Side-chain swaps in a nanobody against an aphid sentrin-specific protease

The starting design was a 119-residue nanobody that sat with its CDR3 loop along an exposed strand of the target, sentrin-specific protease 1 from Schizaphis graminum (possibly just one domain of it). All structures and outcomes here were computed, and none was checked by experiment.

Target sequence: MKNVFAYDKLIIPTLLKGNHWTFTAVNIKSRSITLYDSLKSSFYEDQIHLLVEFLNEAYNKYEKPDVEQKLQWILNFGDSPLQYNTYDCGVFTCTNAKHVLLEKPLYYTQEDAPLLRHRITYEVLHNILLPTPDSP

Starting nanobody: EVQLLESGGGLVQPGGSLRLSCAASGRITAGDDMAWFRQAPGKERELVSEIDSDGDINYADSVKGRFTISRDNSKNTLYLQMNSLKPEDTAVYYCNAEIKGPLYTWVYWGQGTLVTVSS

The two are predicted to dock like this:
Amino acid sequence: MKNVFAYDKLIIPTLLKGNHWTFTAVNIKSRSITLYDSLKSSFYEDQIHLLVEFLNEAYNKYEKPDVEQKLQWILNFGDSPLQYNTYDCGVFTCTNAKHVLLEKPLYYTQEDAPLLRHRITYEVLHNILLPTPDSP
Amino acid sequence: EVQLLESGGGLVQPGGSLRLSCAASGRITAGDDMAWFRQAPGKERELVSEIDSDGDINYADSVKGRFTISRDNSKNTLYLQMNSLKPEDTAVYYCNAEIKGPLYTWVYWGQGTLVTVSS
Repeated sequence: MKNVFAYDKLIIPTLLKGNHWTFTAVNIKSRSITLYDSLKSSFYEDQIHLLVEFLNEAYNKYEKPDVEQKLQWILNFGDSPLQYNTYDCGVFTCTNAKHVLLEKPLYYTQEDAPLLRHRITYEVLHNILLPTPDSP
Repeated sequence: EVQLLESGGGLVQPGGSLRLSCAASGRITAGDDMAWFRQAPGKERELVSEIDSDGDINYADSVKGRFTISRDNSKNTLYLQMNSLKPEDTAVYYCNAEIKGPLYTWVYWGQGTLVTVSS
């Protein structure tokens, strides 16, 4: 396993309750964990406990501090656009992850989902990333 | 579902007063560590006032003596009384809550309420 603390950010897709995709971004330097959920669900406790335990164990194993550390993580919700249907969570998750990694704002809405789905399909089929605007 | 909801913003003349409210729900109670922040256009979000679970209160120097933070635990609501308002107080005001746990701290933000102080 690689030392995740050698990276700036981690992007972790998360399937809640077996039927709802979200994603979690970890900023390694700031010790922050941001949850991007287009439905604003409340079912995170088990996943968050596991993630925090993993990160603390990985830190002590690979960074080898003089004294074993219990890192203080800050958890917050990202500003994901709101999903109004039951089937577009994958579109929101992929778009949110792309924008977070490219450091682009999340200026899209549910009305954009059909276009975004087509763009994601094209990107996957051709193994490319299409341009992302800085503003609406 | 929204867990922090601000209200009470609006347009006011310099020297006027406004009272902001923040209704907490879900995991958040008004007895948690709570605060008001504000963000003016083009500026970073800044702390205005905070009240911790022990009732200890802090104010930013720029608002001390003019703003009063308070809470009503029976209504699960945080307040910010803003007196002697200045054009420099124009910003979106955000409610903030922190819930500290043994392994991590949850940080919650409201959507914000706009306060405009026009000369």

Numbering runs sequentially along each chain, without an antibody scheme. The nanobody's Thr105 and Val107 paired with the target strand through main-chain hydrogen bonds, Thr105 with Trp73 and Leu75, and Val107 with Leu75. The Val107 side chain also rested on the target's Ile74.

The nanobody's Tyr104 lay between that strand and a neighbouring helix, against Ile48, Val52, Trp73 and Leu75, and hydrogen-bonded to Glu45. Its Trp106 covered the target's Leu35, Ile48, Leu75 and Phe77, and its Tyr108 also leaned on Phe77. At the edges, the backbone of Pro102 hydrogen-bonded to the target's Lys70, and Arg27 in CDR1 formed a salt bridge with the target's Glu45. Each variant was built on the best design so far, which I call the template.

1. For the Y104W variant, binding to the target probably deteriorated. Tyrosine had filled the hydrophobic patch around the target's Val52 and Trp73, whereas the tryptophan variant could not be placed reliably on the target. Tryptophan is bulkier and lacks the hydroxyl that could reach Glu45, so a poorer fit is plausible. The starting design remained the template.

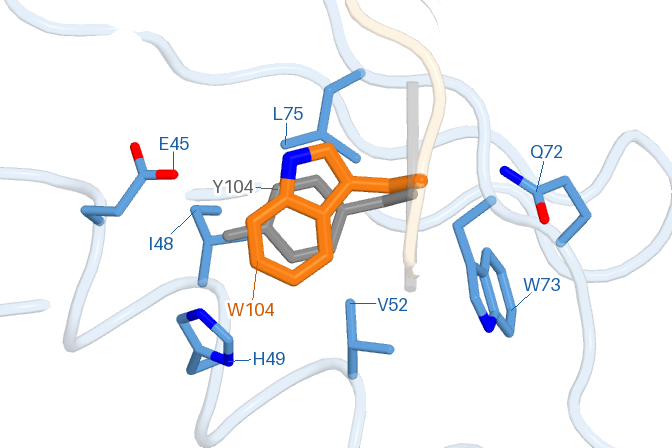
Y104W near the target's Glu45, Ile48, Val52, Trp73 and Leu75, with the old side chain gray, the new one orange and target residues blue. These views use one predicted model apiece and draw its polar contacts as dashes; the description keeps to bonds found in a majority of the models.

2. Here is the call for A30S/K100S/G101E/V107M: predicted binding was down. Ala30 in CDR1 and Lys100 and Gly101 in CDR3 had made no lasting contact, leaving Val107 as the only interface residue changed. No dependable pose emerged. Losing a flexible glycine or a strand-friendly valine could have unsettled the loop, but the swaps cannot be separated, and none was kept.

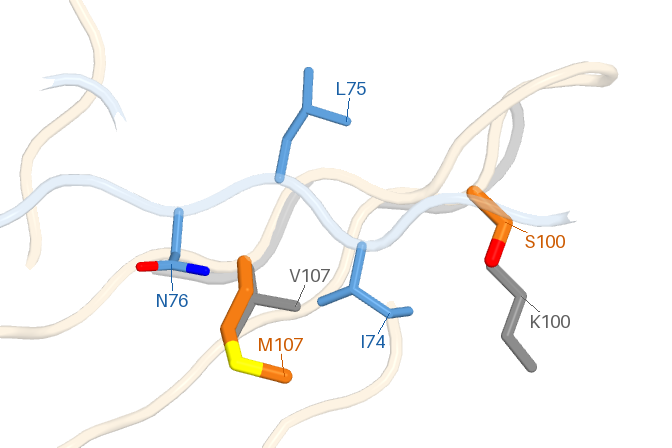
V107M and K100S, with the target's Ile74, Leu75 and Asn76.

3. Consider R27N/P102G/Y104R/W106Y. Relative to the template, modelled affinity was sharply lowered, and the binding position became uncertain. Asparagine could not replace the charge that Arg27 offered the target's Glu45, glycine loosened a loop that proline had restrained, and both aromatic residues on the hydrophobic patch became more polar. Any of these could have contributed, and the set was dropped.

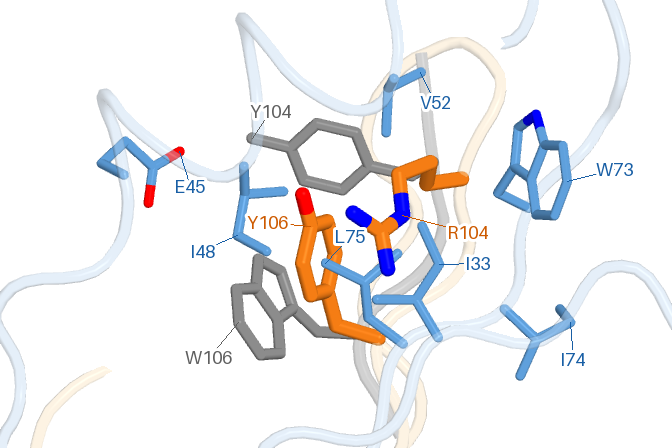
Y104R and W106Y laid onto the template's pose, near the target's Glu45, Ile48, Val52, Trp73 and Leu75.

4. The predicted affinity of the V107Q variant, set against the template, came out about even. Glutamine kept both the packing on the target's Ile74 and the main-chain bond to Leu75, although the nanobody's Trp106 slipped off Ile48. That suggests position 107 could take a polar side chain while the strand pairing survived. The template kept its valine.

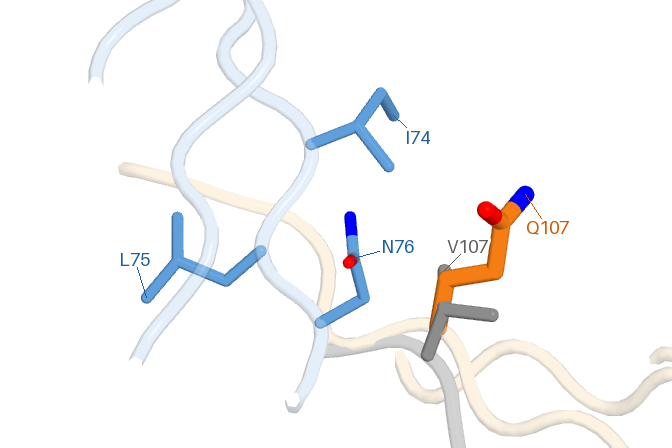
V107Q beside the target's Ile74, Leu75 and Asn76.

5. With R27K/W106Y/V107P/Y108W, binding probably deteriorated a great deal, and no trustworthy complex was found. Lysine retained the charge at 27, and positions 106 and 108, both previously on the target's Phe77, stayed aromatic. Proline is the natural suspect, because it has no backbone NH and suits strand pairing poorly where Val107 had bonded to the target's Leu75. It was not tested alone, and all four swaps were discarded.

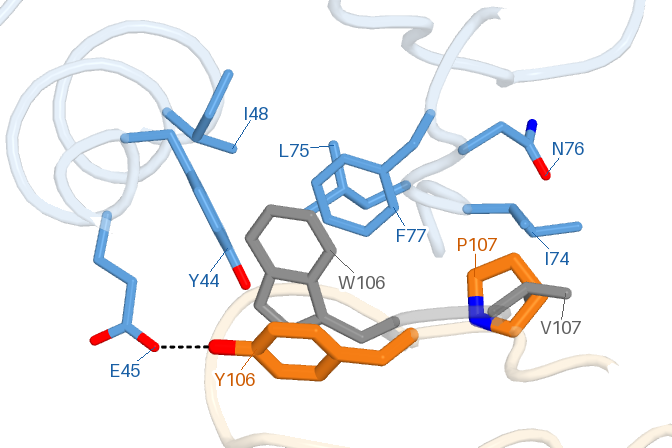
W106Y and V107P, with the target's Ile48, Ile74, Leu75, Asn76 and Phe77.

6. The call for Y104E was that predicted binding went up. Glutamate packed only on the target's Trp73, giving up tyrosine's other hydrophobic contacts and its bond to Glu45. Meanwhile, the nanobody's Leu103 moved onto Val52 and formed a main-chain bond with Trp73. Trp106 traded Leu35 for Glu45, and Val107 came off Ile74. The glutamate's own contacts do not explain the gain, which may have come from the loop resettling and extending its strand pairing. This became the template.

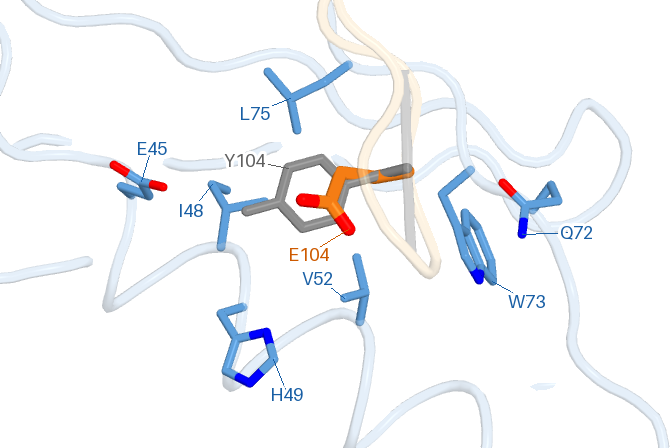
Y104E among the target's Glu45, Ile48, Val52, Trp73 and Leu75.

7. Take G31S/D33T/G101E/V107P. Against the new template, computed affinity was greatly lowered, with no well-defined pose. Gly31 and Asp33 in CDR1 had no regular contact with the target, and Gly101 only grazed its Gln72. Proline again replaced a residue whose backbone bonded to the target's Leu75, which fits the idea of a disrupted strand, though the lost glycines could also have mattered. Nothing was carried forward.

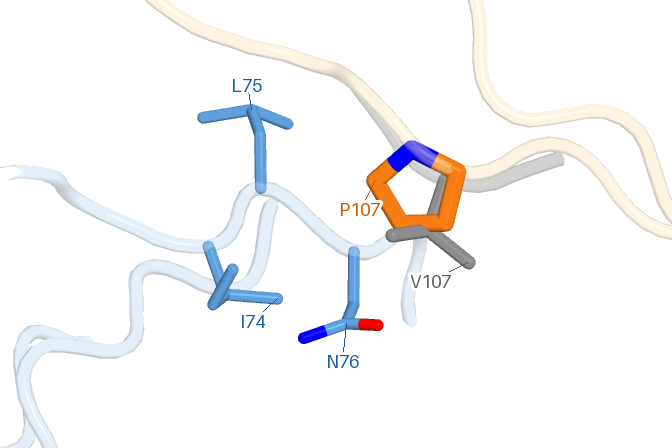
V107P laid onto the template's pose, beside the target's Ile74, Leu75 and Asn76.

8. The modelled affinity of the E104Y/W106V variant came out ahead of the template. Tyr104 returned to the target's Ile48, Val52, Trp73 and Leu75. Valine held Leu75 and Phe77 without tryptophan's reach to Tyr44, Glu45 and Ile48. The nanobody's Leu103 shifted from Val52 and Lys70 to His49, and Pro102 lost a backbone bond to Gln72. This new template differed from the start only by W106V, so valine was favored over tryptophan when position 104 was tyrosine. Perhaps the compact, beta-branched side chain suited the strand and left the tyrosine more room.

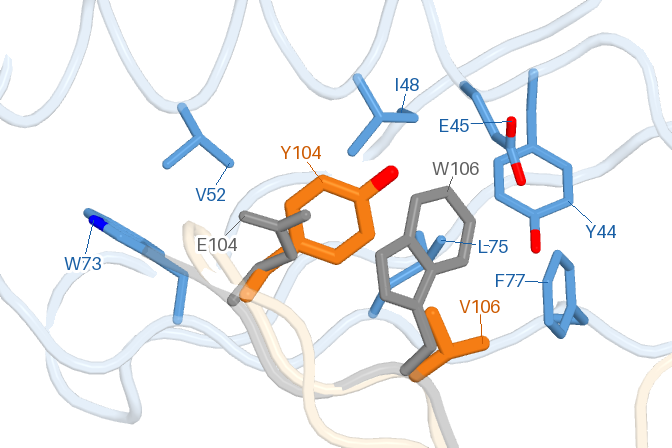
E104Y and W106V, with the target's Ile48, Val52, Trp73, Leu75 and Phe77.

9. For E98L/L103E/T105H/V107Q, binding probably improved. Glu103 stayed against the target's His49 and added a hydrogen bond to it, despite lying near the like-charged Glu53. His105 kept threonine's main-chain pairing and hydrogen-bonded to the target's Gln72. Gln107 retained valine's contacts and added a bond to Asn76. Position 98 made no sustained contact before or after. Polar side chains meeting polar partners at the rim could explain the gain, but this variant alone could not assign credit. All four swaps entered the template.

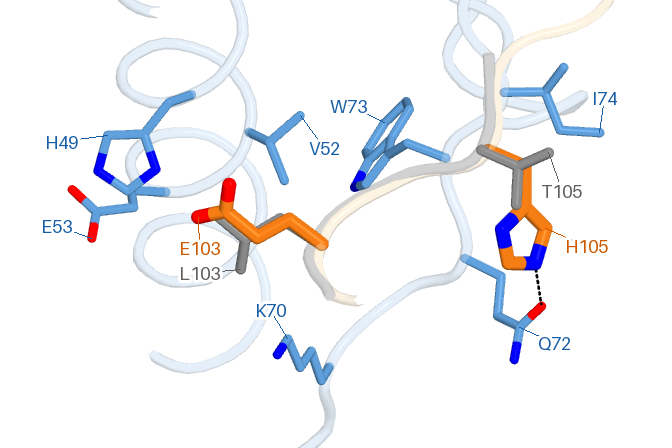
T105H and L103E near the target's His49, Glu53, Gln72 and Trp73.

10. The call for E103L/H105T was that predicted binding stayed roughly flat. Undoing these swaps removed the hydrogen bonds to the target's His49 and Gln72, along with the close approach of like charges at Glu53. Leucine still lay on His49, and threonine still paired with the strand. Together, then, Glu103 and His105 seemed to add little. That points toward E98L, V107Q or both for the previous gain, although V107Q had been neutral on the starting design. The template was unchanged.

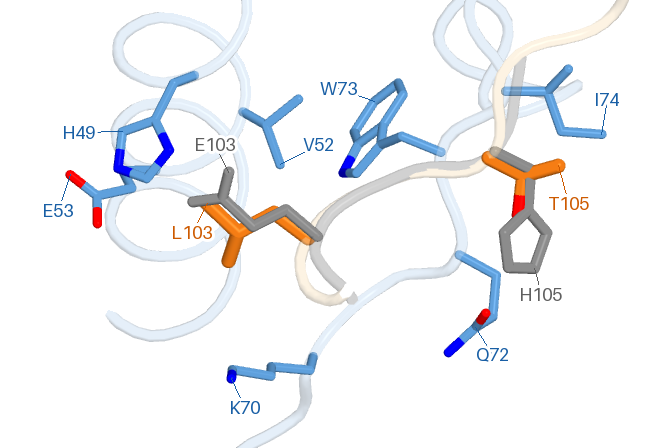
H105T and E103L near the target's His49, Glu53, Gln72 and Trp73.

11. Consider Y108L. Expected affinity was neither clearly raised nor lowered relative to the template. Leucine rested on the target's Phe77 as tyrosine had, suggesting that this contact did not require a ring. The nanobody's Arg27 also lost its hydrogen bond to Tyr44 and its salt bridge to Glu45 at no evident net cost. Tyr108 stayed.

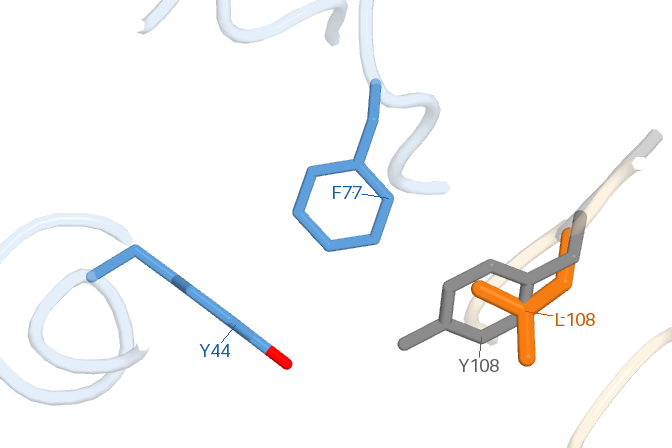
Y108L with the target's Tyr44 and Phe77.

12. The predicted affinity of E103H/Y104I/H105M/Q107G came out far behind the template, and the variant had no convincing placement. The swaps removed the tyrosine ring from the hydrophobic patch and replaced the side chains that had bonded to the target's His49, Gln72 and Asn76. Glycine also left nothing to cover Ile74 and tends to destabilize strands. The losses at 104 and 107 are reasonable suspects, though neither was isolated. The template stood.

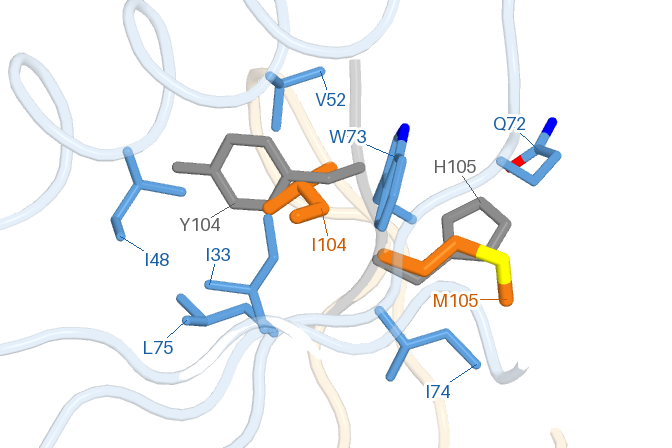
Y104I and H105M, with the target's Ile48, Val52, Gln72, Trp73 and Leu75.

13. With R27K/E103Y/Y104L/V106S, binding probably deteriorated substantially. Lys27 preserved the salt bridge to the target's Glu45 but not the bond to Tyr44. Tyr103 left His49 for Lys70 and made backbone bonds to Gln72 and Trp73. Leu104 missed Ile48, while Ser106 lost Phe77 and only brushed Leu75. Thinner cover over the hydrophobic patch likely outweighed the added backbone bonds, and the swaps were set aside.

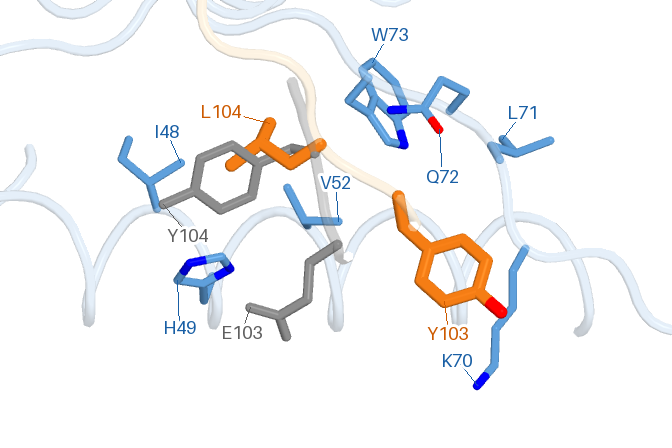
Y104L and E103Y, with the target's Ile48, His49, Val52, Lys70, Gln72 and Trp73.

14. The call for Y104M/V106L was that modelled binding went a long way down. Methionine reached the target's Ile48, Trp73 and Leu75 but missed Val52, and leucine touched Leu75 without Phe77. The nanobody's Glu103 also stopped packing on His49. Both replacements were hydrophobic, so shape appeared to matter as well, though the loss cannot be divided between them. Neither was kept.

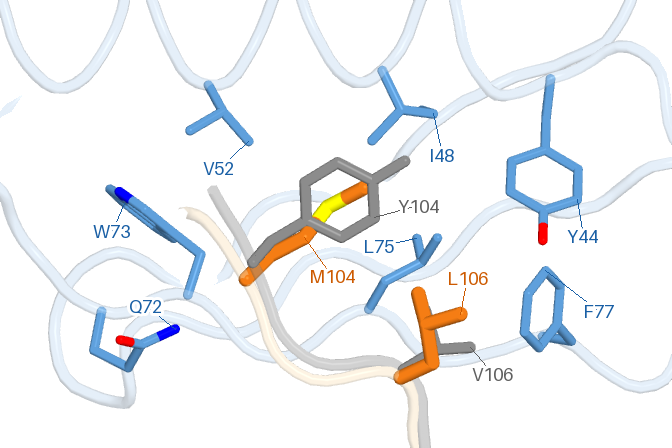
Y104M and V106L, with the target's Ile48, Val52, Trp73, Leu75 and Phe77.

15. Take Y104L alone. Compared with the template, predicted affinity was lowered. Leucine kept the target's Ile48, Trp73 and Leu75 but exchanged Val52 for His49. The nanobody's Glu103 abandoned His49 for Lys70 and a main-chain bond with Trp73, and Pro102 made a backbone bond to Gln72. A similar pairing with Trp73 had accompanied the Y104E gain, so that bond was no guarantee of improvement. Leucine probably fitted this spot less well than tyrosine's flat ring, and it was not adopted.

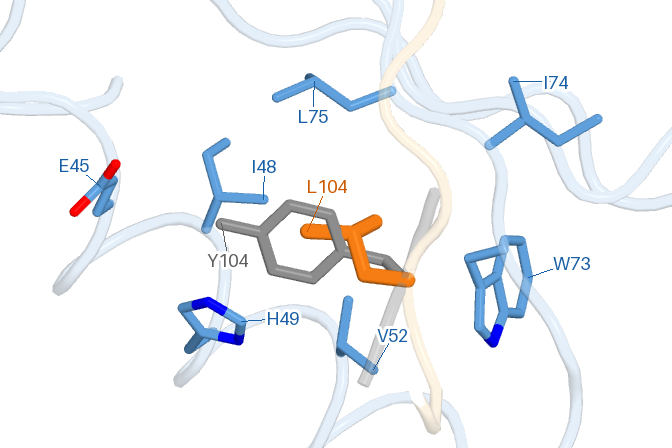
Y104L among the target's Ile48, His49, Val52, Trp73 and Leu75.

The best design overall was variant 9, carrying E98L/L103E/T105H/W106V/V107Q relative to the start. Its interface was modelled with confidence, and its predicted binding was far better than the starting design's.

Final nanobody: EVQLLESGGGLVQPGGSLRLSCAASGRITAGDDMAWFRQAPGKERELVSEIDSDGDINYADSVKGRFTISRDNSKNTLYLQMNSLKPEDTAVYYCNALIKGPEYHVQYWGQGTLVTVSS

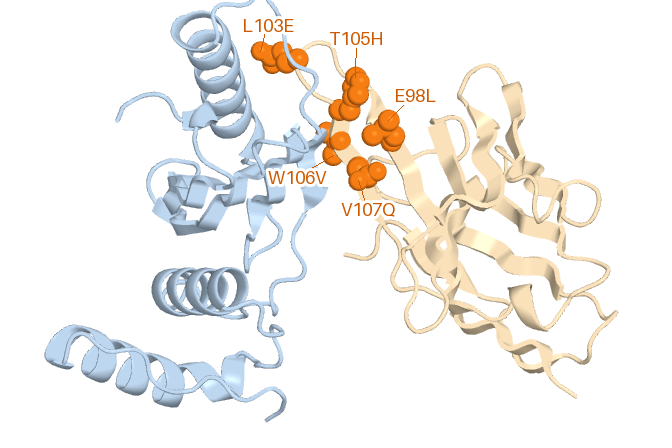
The whole final complex, with the target pale blue, the nanobody pale orange and the side chains that differ from the start as orange spheres.

For this target, the predictions favored a CDR3 that paired with the strand at Trp73 and Leu75 through nanobody positions 105 and 107. Threonine or histidine served at 105, and valine or glutamine at 107, where glutamine could also reach the target's Asn76. The preferred hydrophobic core was Tyr104 over the target's Ile48, Val52, Trp73 and Leu75, with a compact Val106 on Leu75 and Phe77. Glutamate had beaten tyrosine at 104 alongside Trp106, so these positions are best chosen together.

The rim was more forgiving in the models, accepting glutamate or leucine at 103 against the target's His49 and tyrosine or leucine at 108 against Phe77. Arg27's salt bridge to the target's Glu45 appeared dispensable. The predictions argued against tryptophan or leucine at 104. On weaker evidence from combined swaps, they also disfavored arginine, isoleucine or methionine there, serine, leucine or tyrosine at 106, and proline, glycine or methionine at 107.